Swapping antibody side chains against a helix-turn-helix protein

The target is a helix-turn-helix domain-containing protein from Eubacteriaceae, possibly one domain of it: MKDDRLYTIAEASEILGCSKNLIYDLINNGLIRGLKLGRLKIRKATLEEFMEKYDGQDLSDFENIRPYTPDQEAAS

The starting antibody Fv, with heavy (HC) and light (LC) chains each numbered sequentially, is: VH: QVQLQESGAELMKPGASVKLSCKTSGYTLTNYSLEWLKQRPGHGLEWVGEIFPKYDYTKYNEKFKGRATFTADTSSNMAYMQLSSLTTEDSAIYYCAREGPGLNTGFEYWGQGTSVTVSS VL: DIVMTQSPSSLSVSAGEKVTLSCKSSQSLFNRLLLIDVLAWYQQKPGQAPKLLIYGASKRASGVPDRFTGSGSGTDFTLTISSVQAEDLAVYYCQNYYNDVLTFGAGTKLELK

Modelled complex:
Amino acid sequence: MKDDRLYTIAEASEILGCSKNLIYDLINNGLIRGLKLGRLKIRKATLEEFMEKYDGQDLSDFENIRPYTPDQEAAS
Amino acid sequence: QVQLQESGAELMKPGASVKLSCKTSGYTLTNYSLEWLKQRPGHGLEWVGEIFPKYDYTKYNEKFKGRATFTADTSSNMAYMQLSSLTTEDSAIYYCAREGPGLNTGFEYWGQGTSVTVSS
Amino acid sequence: DIVMTQSPSSLSVSAGEKVTLSCKSSQSLFNRLLLIDVLAWYQQKPGQAPKLLIYGASKRASGVPDRFTGSGSGTDFTLTISSVQAEDLAVYYCQNYYNDVLTFGAGTKLELK
């Protein structure tokens, strides 16, 4: 069985290095599945699936998700 | 079309409380965080905090902790900020704002601002 | 809190000139999850609410003329107006949304001669 545990929103934000509001946005937009057990939680496996699925992608515009190219942004 | 309409100007005395409103339209209020900002002449923009109604989430700038309270009435598409224990330093224009579509897209939608004047 | 430092505080130029505005943050704004620098630029004309110009350090918001260009990364960011128009008279603010607390720069006031 995978090493699976539940993270609070605060723990998830710390692991991802982002704001709690961003975590809520990710859940609200279906990019990460939340689990409501009284308070909202995120499974470790779910967080890892999210990171693997969107690795190297620019998520700043939901209608135009595309590979992130650092040289492209530096040239603009 | 997303629109944010704020309540009218307020004239207040020190020590009082004021409740500002932000009427939302063109989107579902519960599905986005709503930001509150303060702008004093000569002091630029200052973030007061945010509310995300769907998740019962609020975050306040420490400068306003204990004095600012955010609420939302999703049935009427109204968000509110109450600011208590007013001083003359609270005289400012207060905005509600919402981010654009996507993640970390900045604040694309703004109310017109509510002027609050606190004087003895 | 992340300190946002803008320079210059004010600037007077002729129409048609190129202007460059600086914004520096006290720590990197690069978000490893989103793979963007979480930095926005706003324009505020007298008596109006701020208007979003740039997000993600370099992405132009809808309806913003292409004479406005955001660039930079990490801690050093630039807003460039390639050919200033009369309607560009405003105060320009940079802003971060890197963590749970949002902060703005003090602004750069752009005036036309």
């Amino acid at each position: 069985m995978k090493d699976d545990r539940l993270y609070t929103i605060a723990e998830a934000s710390e692991i991802l290095g982002c704001s709690k509001n961003l975590i809520y946005d990710l859940i609200n937009n279906g990019l990460i599945r939340g689990l409501k057990l009284g308070r909202l939680k995120i499974r470790k496996a779910t967080l890892e699936e999210f990171m693997e699925k969107y690795d190297g992608q620019d998520l700043s515009d939901f209608e135009n998700i595309r590979p992130y190219t650092p040289d492209q942004e530096a040239a603009s | 079309q997303v629109q944010l309409q704020e309540s009218g100007a307020e004239l207040m005395k020190p020590g009082a409380s004021v409740k500002l409103s932000c009427k939302t339209s063109g989107y579902t209020l519960t599905n986005y965080s709503l930001e509150w900002l303060k702008q004093r002449p000569g002091h630029g923009l200052e973030w007061v905090g945010e509310i995300f109604p769907k998740y019962d989430y609020t975050k306040y700038n420490e400068k306003f902790k204990g004095r600012a309270t955010f609420t939302a009435d999703t049935s009427s598409n109204m968000a509110y900020m109450q600011l208590s224990s007013l001083t003359t330093e609270d005289s400012a224009i207060y905005y509600c704002a919402r981010e654009g579509p996507g993640l970390n897209t900045g604040f694309e939608y703004w109310g017109q601002g509510t002027s609050v004047t606190v004087s003895s | 809190d992340i300190v946002m430092t803008q320079s210059p505080s004010s600037l007077s130029v002729s129409a048609g000139e190129k202007v460059t505005l600086s914004c520096k943050s006290s720590q990197s704004l690069f978000n490893r999850l989103l793979l963007i620098d979480v930095l926005a630029w706003y324009q505020q004309k007298p008596g109006q609410a701020p208007k979003l110009l740039i997000y993600g350090a370099s992405k132009r918001a809808s309806g913003v003329p292409d004479r406005f260009t955001g660039s930079g990364s990490g801690t050093d960011f630039t807003l460039t107006i390639s050919s200033v128009q009369a309607e560009d008279l405003a105060v320009y603010y940079c802003q971060n949304y890197y963590n749970d607390v949002l902060t703005f720069g003090a602004g750069t006031k752009l005036e036309l001669k």

All structures and binding outcomes here are predicted by modeling, not measured.

HC L103G with LC K59E may render the binder far less potent than the starting design. HC L103, in CDR-H3, packs against target L22, D25, L59 and F62, while LC K59 forms a salt bridge with target D58. Glycine removes the packing side chain, and glutamate would face a like charge. Either could explain why the candidate has no reliable pose.

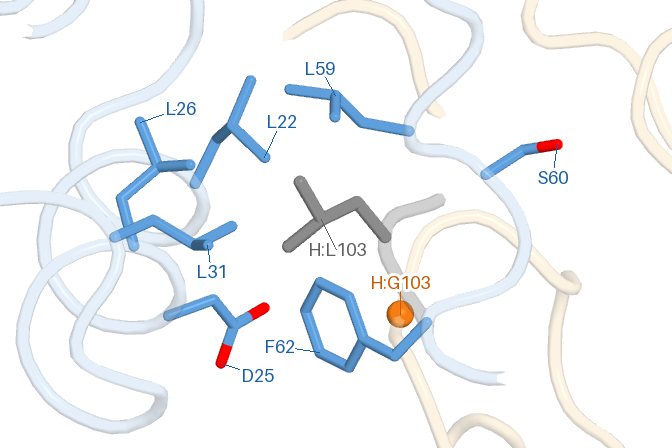
HC L103G overlaid on the earlier pose near target L22, D25, L59 and F62, with the old side chain gray, the new one orange and target residues blue. Here and below, any dashes link polar atoms that lie close in one sampled model; some don't hold up in repeat predictions, and the text doesn't count them.

Now, when it comes to HC Y55N, LC L33S and LC Y55E, predicted binding gets much worse. HC Y55, in CDR-H2, covers target Y24, I27, N28 and L40, and LC L33 rests on target L16 and F50. The framework residue LC Y55 grazes target D61. No dependable pose emerges, plausibly because small polar groups cover hydrophobic patches poorly.

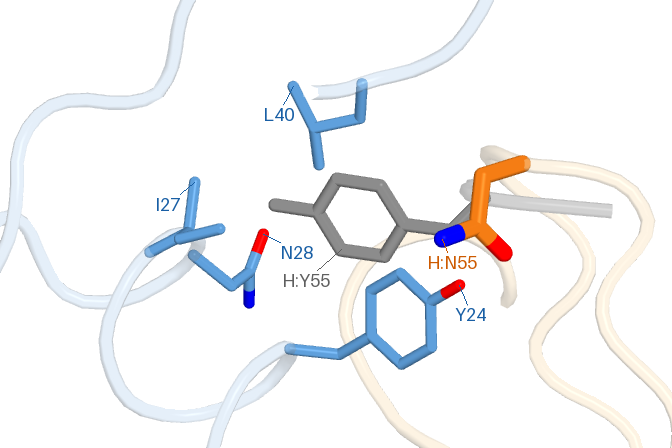
HC Y55N overlaid on the earlier pose near target Y24, I27, N28 and L40.

With HC K54R and LC L35D, the binder is expected to bind far less tightly. HC K54 hydrogen-bonds to target N28, and LC L35, in CDR-L1, lies against target G56, Q57 and Y68. The candidate cannot be placed with confidence. Aspartate may be unwelcome near target D55 and D58, though the arginine could also be responsible.

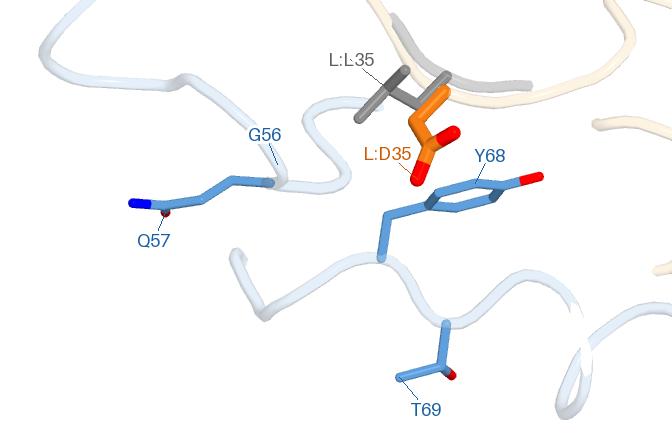
LC L35D overlaid on the earlier pose near target G56, Q57 and Y68.

The variant with HC E50V, LC F30W and LC L33I shows roughly unchanged predicted binding. HC V50 only brushes target N21, where glutamate packed, and LC W30 barely reaches target Y68, like its predecessor. LC I33 keeps target L16 but loses F50. These losses appear tolerable, but the starting design remains the running best.

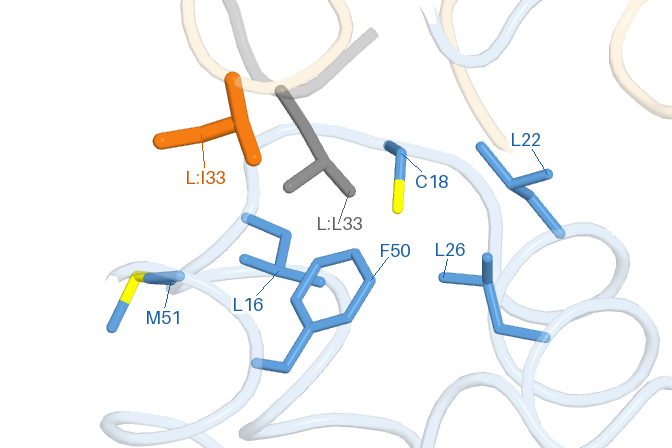
LC L33I near target L16 and F50.

For HC F52Y, LC Y98H and LC L102K, predicted affinity increases, and all three carry forward. HC Y52, in CDR-H2, gives up packing on target N28 but stays against Y24 and D25, adding a hydrogen bond to D25. In CDR-L3, LC H98 skims target G17, C18 and S19, and LC K102 comes just within reach of target S19 and N21. A hydroxyl that satisfies a carboxylate is an attractive explanation, although its effect is not isolated.

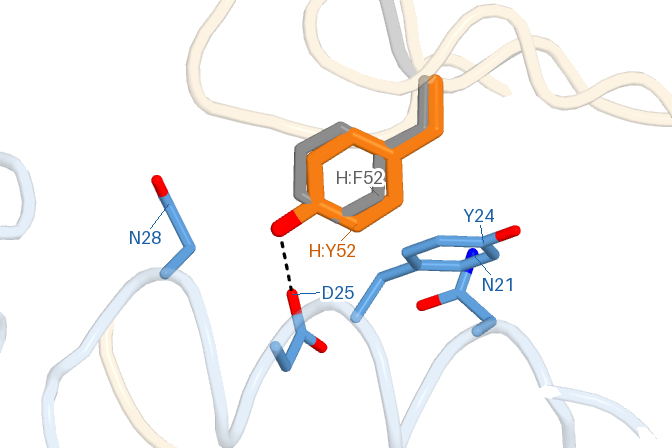
HC F52Y near target Y24, D25 and N28.

Against the running best, HC E50Y with LC N31Q and LC L35Y likely loses on binding. HC Y50 hydrogen-bonds to the backbone of target N21, and LC Q31 remains marginal. LC Y35 trades packing on target Q57 for Y68 and a hydrogen bond to D55. Elsewhere, salt bridges from LC K59 to target D61 and LC D100 to target K20 disappear, which may outweigh the gains.

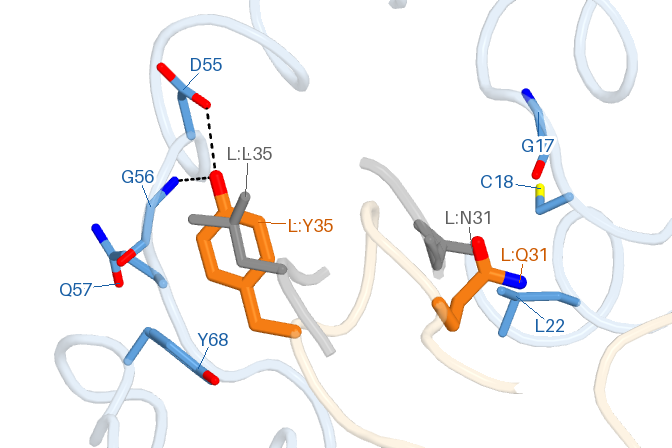
LC L35Y and LC N31Q near target G17, C18, D55, G56 and Y68.

HC F107W with LC L35K may render the binder more potent, and both swaps join the running best. HC 107 has no lasting target contact with either ring. LC K35 only grazes target D55 and G56, where leucine packed on G56 and Q57, so contacts alone do not explain the gain. A positive charge may suit this acidic loop, consistent with the poorer aspartate and tyrosine candidates.

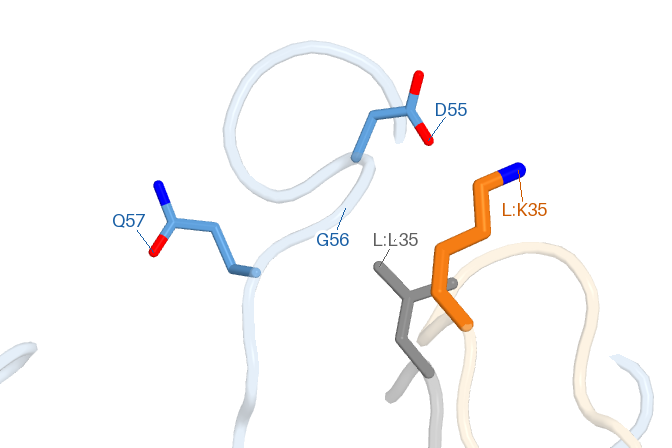
LC L35K near target D55, G56 and Q57.

Now, when it comes to HC L103P, LC H98Q and LC D100P, predicted binding falls sharply. Beforehand, HC L103 packs on target D25, L59 and F62, LC H98 bonds to the backbone of target G17, and LC D100 holds target K20 by a salt bridge and a hydrogen bond. No trustworthy pose remains. Prolines restrict the backbone and could distort both CDR3 loops, besides removing that charge pair.

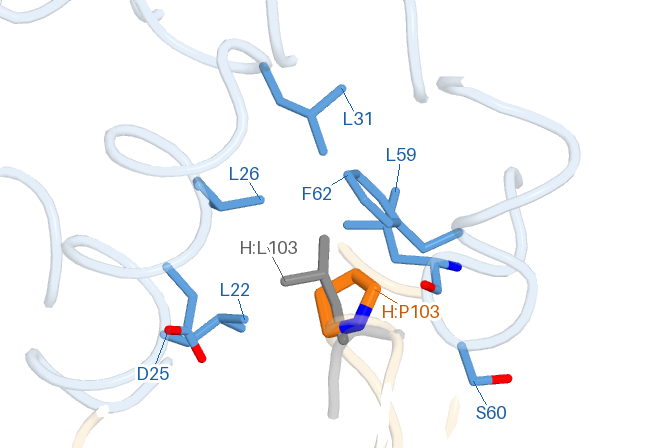
HC L103P overlaid on the earlier pose near target D25, L59 and F62.

With HC T30A and HC Y55F, the binder is expected to bind more tightly, so both are kept. HC 30 makes no persistent target contact before or after. HC F55 loses tyrosine's hydrogen bonds to target N28 but still covers Y24, I27, N28 and L40. This largely hydrophobic patch seems to need the ring more than the hydroxyl.

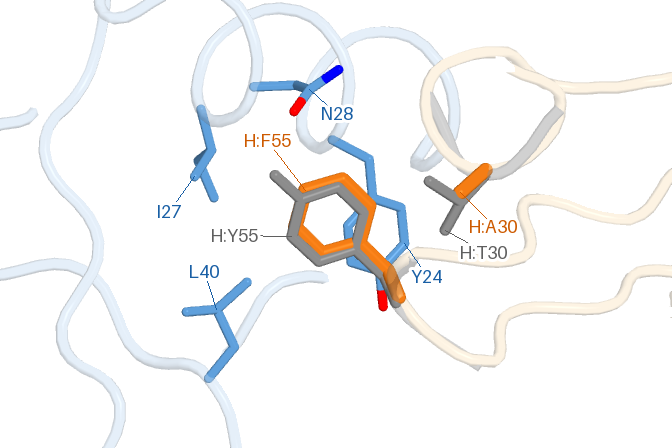
HC Y55F and HC T30A, with target Y24, I27, N28 and L40.

The variant with HC G102A and LC L34F shows better predicted binding and becomes the running best. HC A102 packs on target S60, which glycine hardly touched. LC F34, in CDR-L1, extends leucine's contact with target L59 to F50 and Q57. Some contacts go, including HC E50's hydrogen bond to target N21, while HC P101 gains a backbone bond to target R66. Both larger side chains plausibly fill spare room.

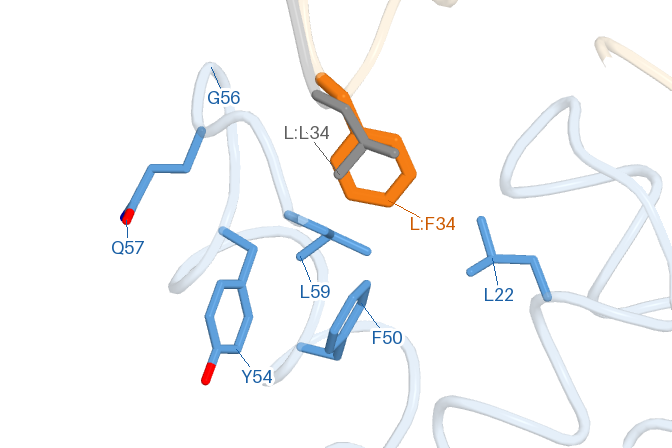
LC L34F near target F50, Q57 and L59.

For HC L103W with LC K102Q, predicted affinity decreases steeply. HC L103 packs on target D25, L31 and I65, whereas tryptophan spreads across many more residues, including target L22, L26 and F62. LC Q102 loses a faint touch on target S19. The pose shifts, breaking backbone bonds from HC P101 to target R66 and LC N31 to target L16. The bulky ring may win its contacts by displacing the rest of the interface.

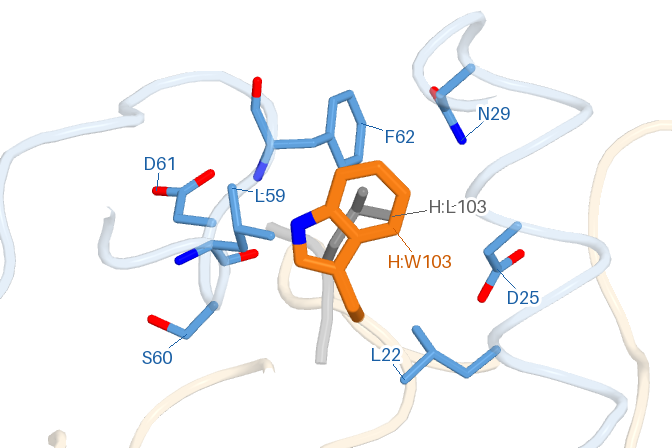
HC L103W near target L22, D25, S60 and F62.

Against the running best, HC P101E with LC F34L likely loses on binding by a wide margin. HC E101 no longer holds the backbone bond to target R66, and LC L34 keeps target L59 but releases F50 and Q57. The result fits a preference for the ring, though proline may also help shape CDR-H3.

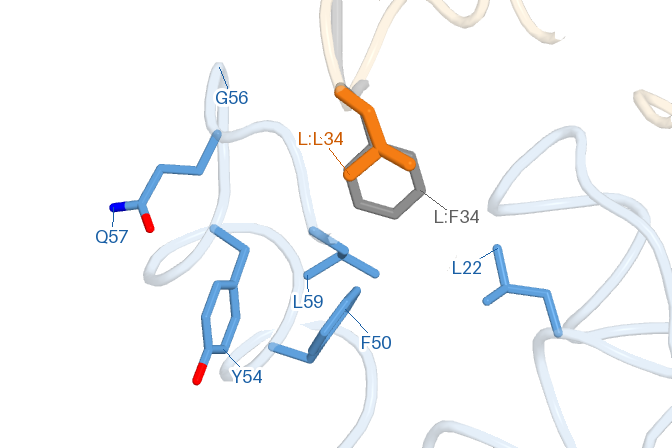
LC F34L near target F50, Q57 and L59.

HC S33A, LC N31L and LC F34L may render the binder much less potent. HC A33 loses serine's hydrogen bond to target N21. LC L31 packs on target C18 in place of bonding to the L16 and G17 backbone. LC L34 touches target L22, F50 and L59 but not Q57, and CDR-H3 loses contacts with target S60. Hydrophobic packing seems a poor substitute for these hydrogen bonds.

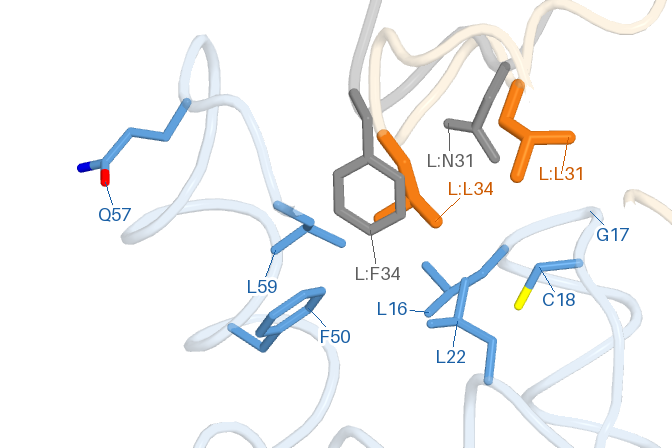
LC F34L and LC N31L near target L16, G17, C18, F50 and L59.

Now, when it comes to HC F55D and HC N104D, predicted binding gets far worse, with no credible pose. HC F55 covers the patch around target Y24 and I27, and HC N104 lies on target L22. Both swaps would put charge against nonpolar surface, where shedding water is costly.

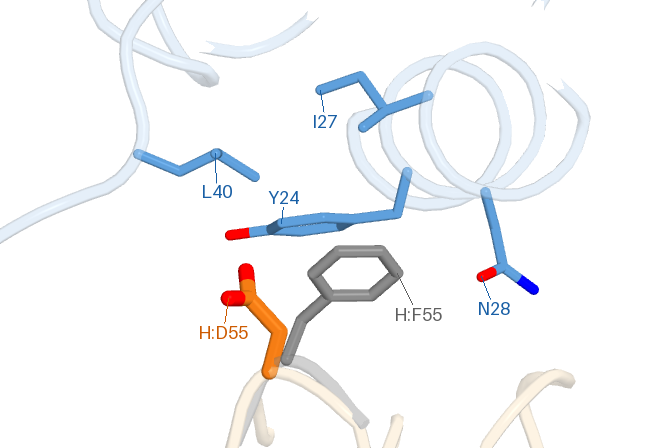
HC F55D overlaid on the earlier pose near target Y24, I27, N28 and L40.

With HC E50T, HC F55W and LC L33I, the binder is expected to bind much less tightly. HC T50 barely meets target N21, while HC W55 covers the same residues as phenylalanine. LC I33 moves to target L16, abandoning M51, D55 and a backbone bond with G56. The pose shifts, and CDR-H3 loses its backbone bonds to target S60 and R66. LC L33I appeared in an earlier tie, so the cause may be the larger ring, the threonine or the changed surroundings.

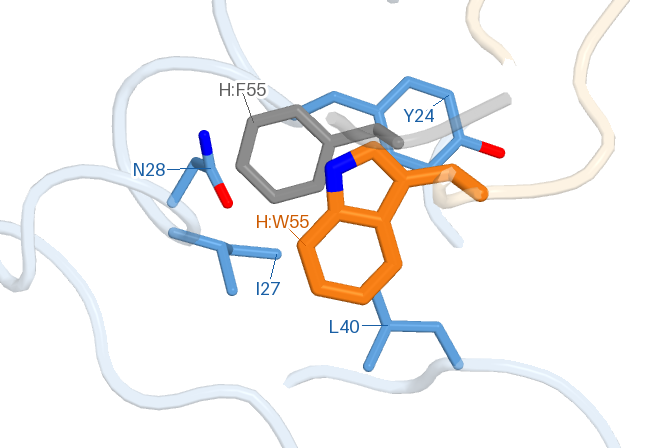
HC F55W near target Y24, I27, N28 and L40.

The variant with HC T28E and HC Y52S shows far poorer predicted binding and no convincing pose. HC T28 barely touches target Q72, whereas HC Y52 packs on target Y24 and D25 and hydrogen-bonds to D25. Losing that ring is the likelier cause, since serine's hydroxyl has much less reach.

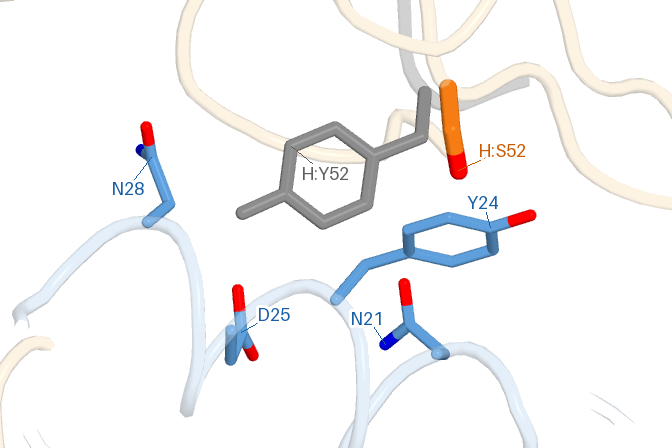
HC Y52S overlaid on the earlier pose near target Y24 and D25.

The overall best carries HC T30A, F52Y, Y55F, G102A and F107W, plus LC L34F, L35K, Y98H and L102K. It is predicted to bind far better than the start, with a confidently modeled interface: VH: QVQLQESGAELMKPGASVKLSCKTSGYTLANYSLEWLKQRPGHGLEWVGEIYPKFDYTKYNEKFKGRATFTADTSSNMAYMQLSSLTTEDSAIYYCAREGPALNTGWEYWGQGTSVTVSS VL: DIVMTQSPSSLSVSAGEKVTLSCKSSQSLFNRLFKIDVLAWYQQKPGQAPKLLIYGASKRASGVPDRFTGSGSGTDFTLTISSVQAEDLAVYYCQNYHNDVKTFGAGTKLELK

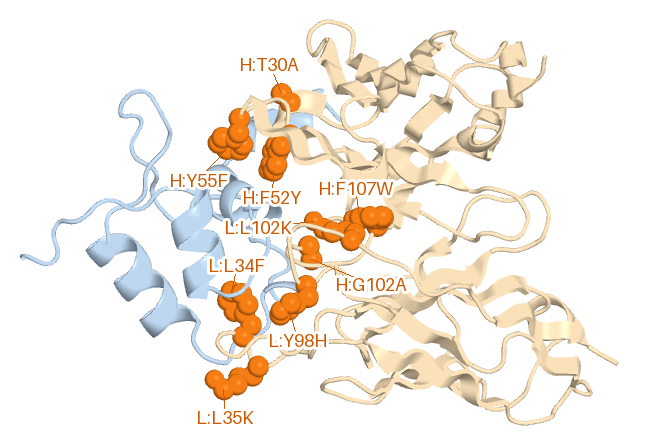
The final complex, with the target pale blue, the binder pale orange and changed side chains as orange spheres.

The predictions favor medium-sized aromatic rings: tyrosine at HC 52 against target Y24 and D25, phenylalanine at HC 55 over target Y24, I27 and L40, and phenylalanine at LC 34 against target F50 and L59. In CDR-H3, they favor proline, alanine and leucine at HC 101 to 103, beside target R66 and S60.

Around this packing, they favor complementary polar groups. In the final model, LC K35 pairs with target D55, LC K59 with target D58 and D61, and LC D100 with target K20. HC S33 hydrogen-bonds to target N21, HC K54 to target N28, and LC N31 to the backbone of target L16 and G17.

Because swaps came in groups, single-position preferences remain inferences. The predictions discourage small polar replacements for the rings, acids facing the acidic loop or nonpolar patches, glycine or proline at HC 103, and tryptophan at HC 55 or HC 103, where added bulk accompanies a shifted pose.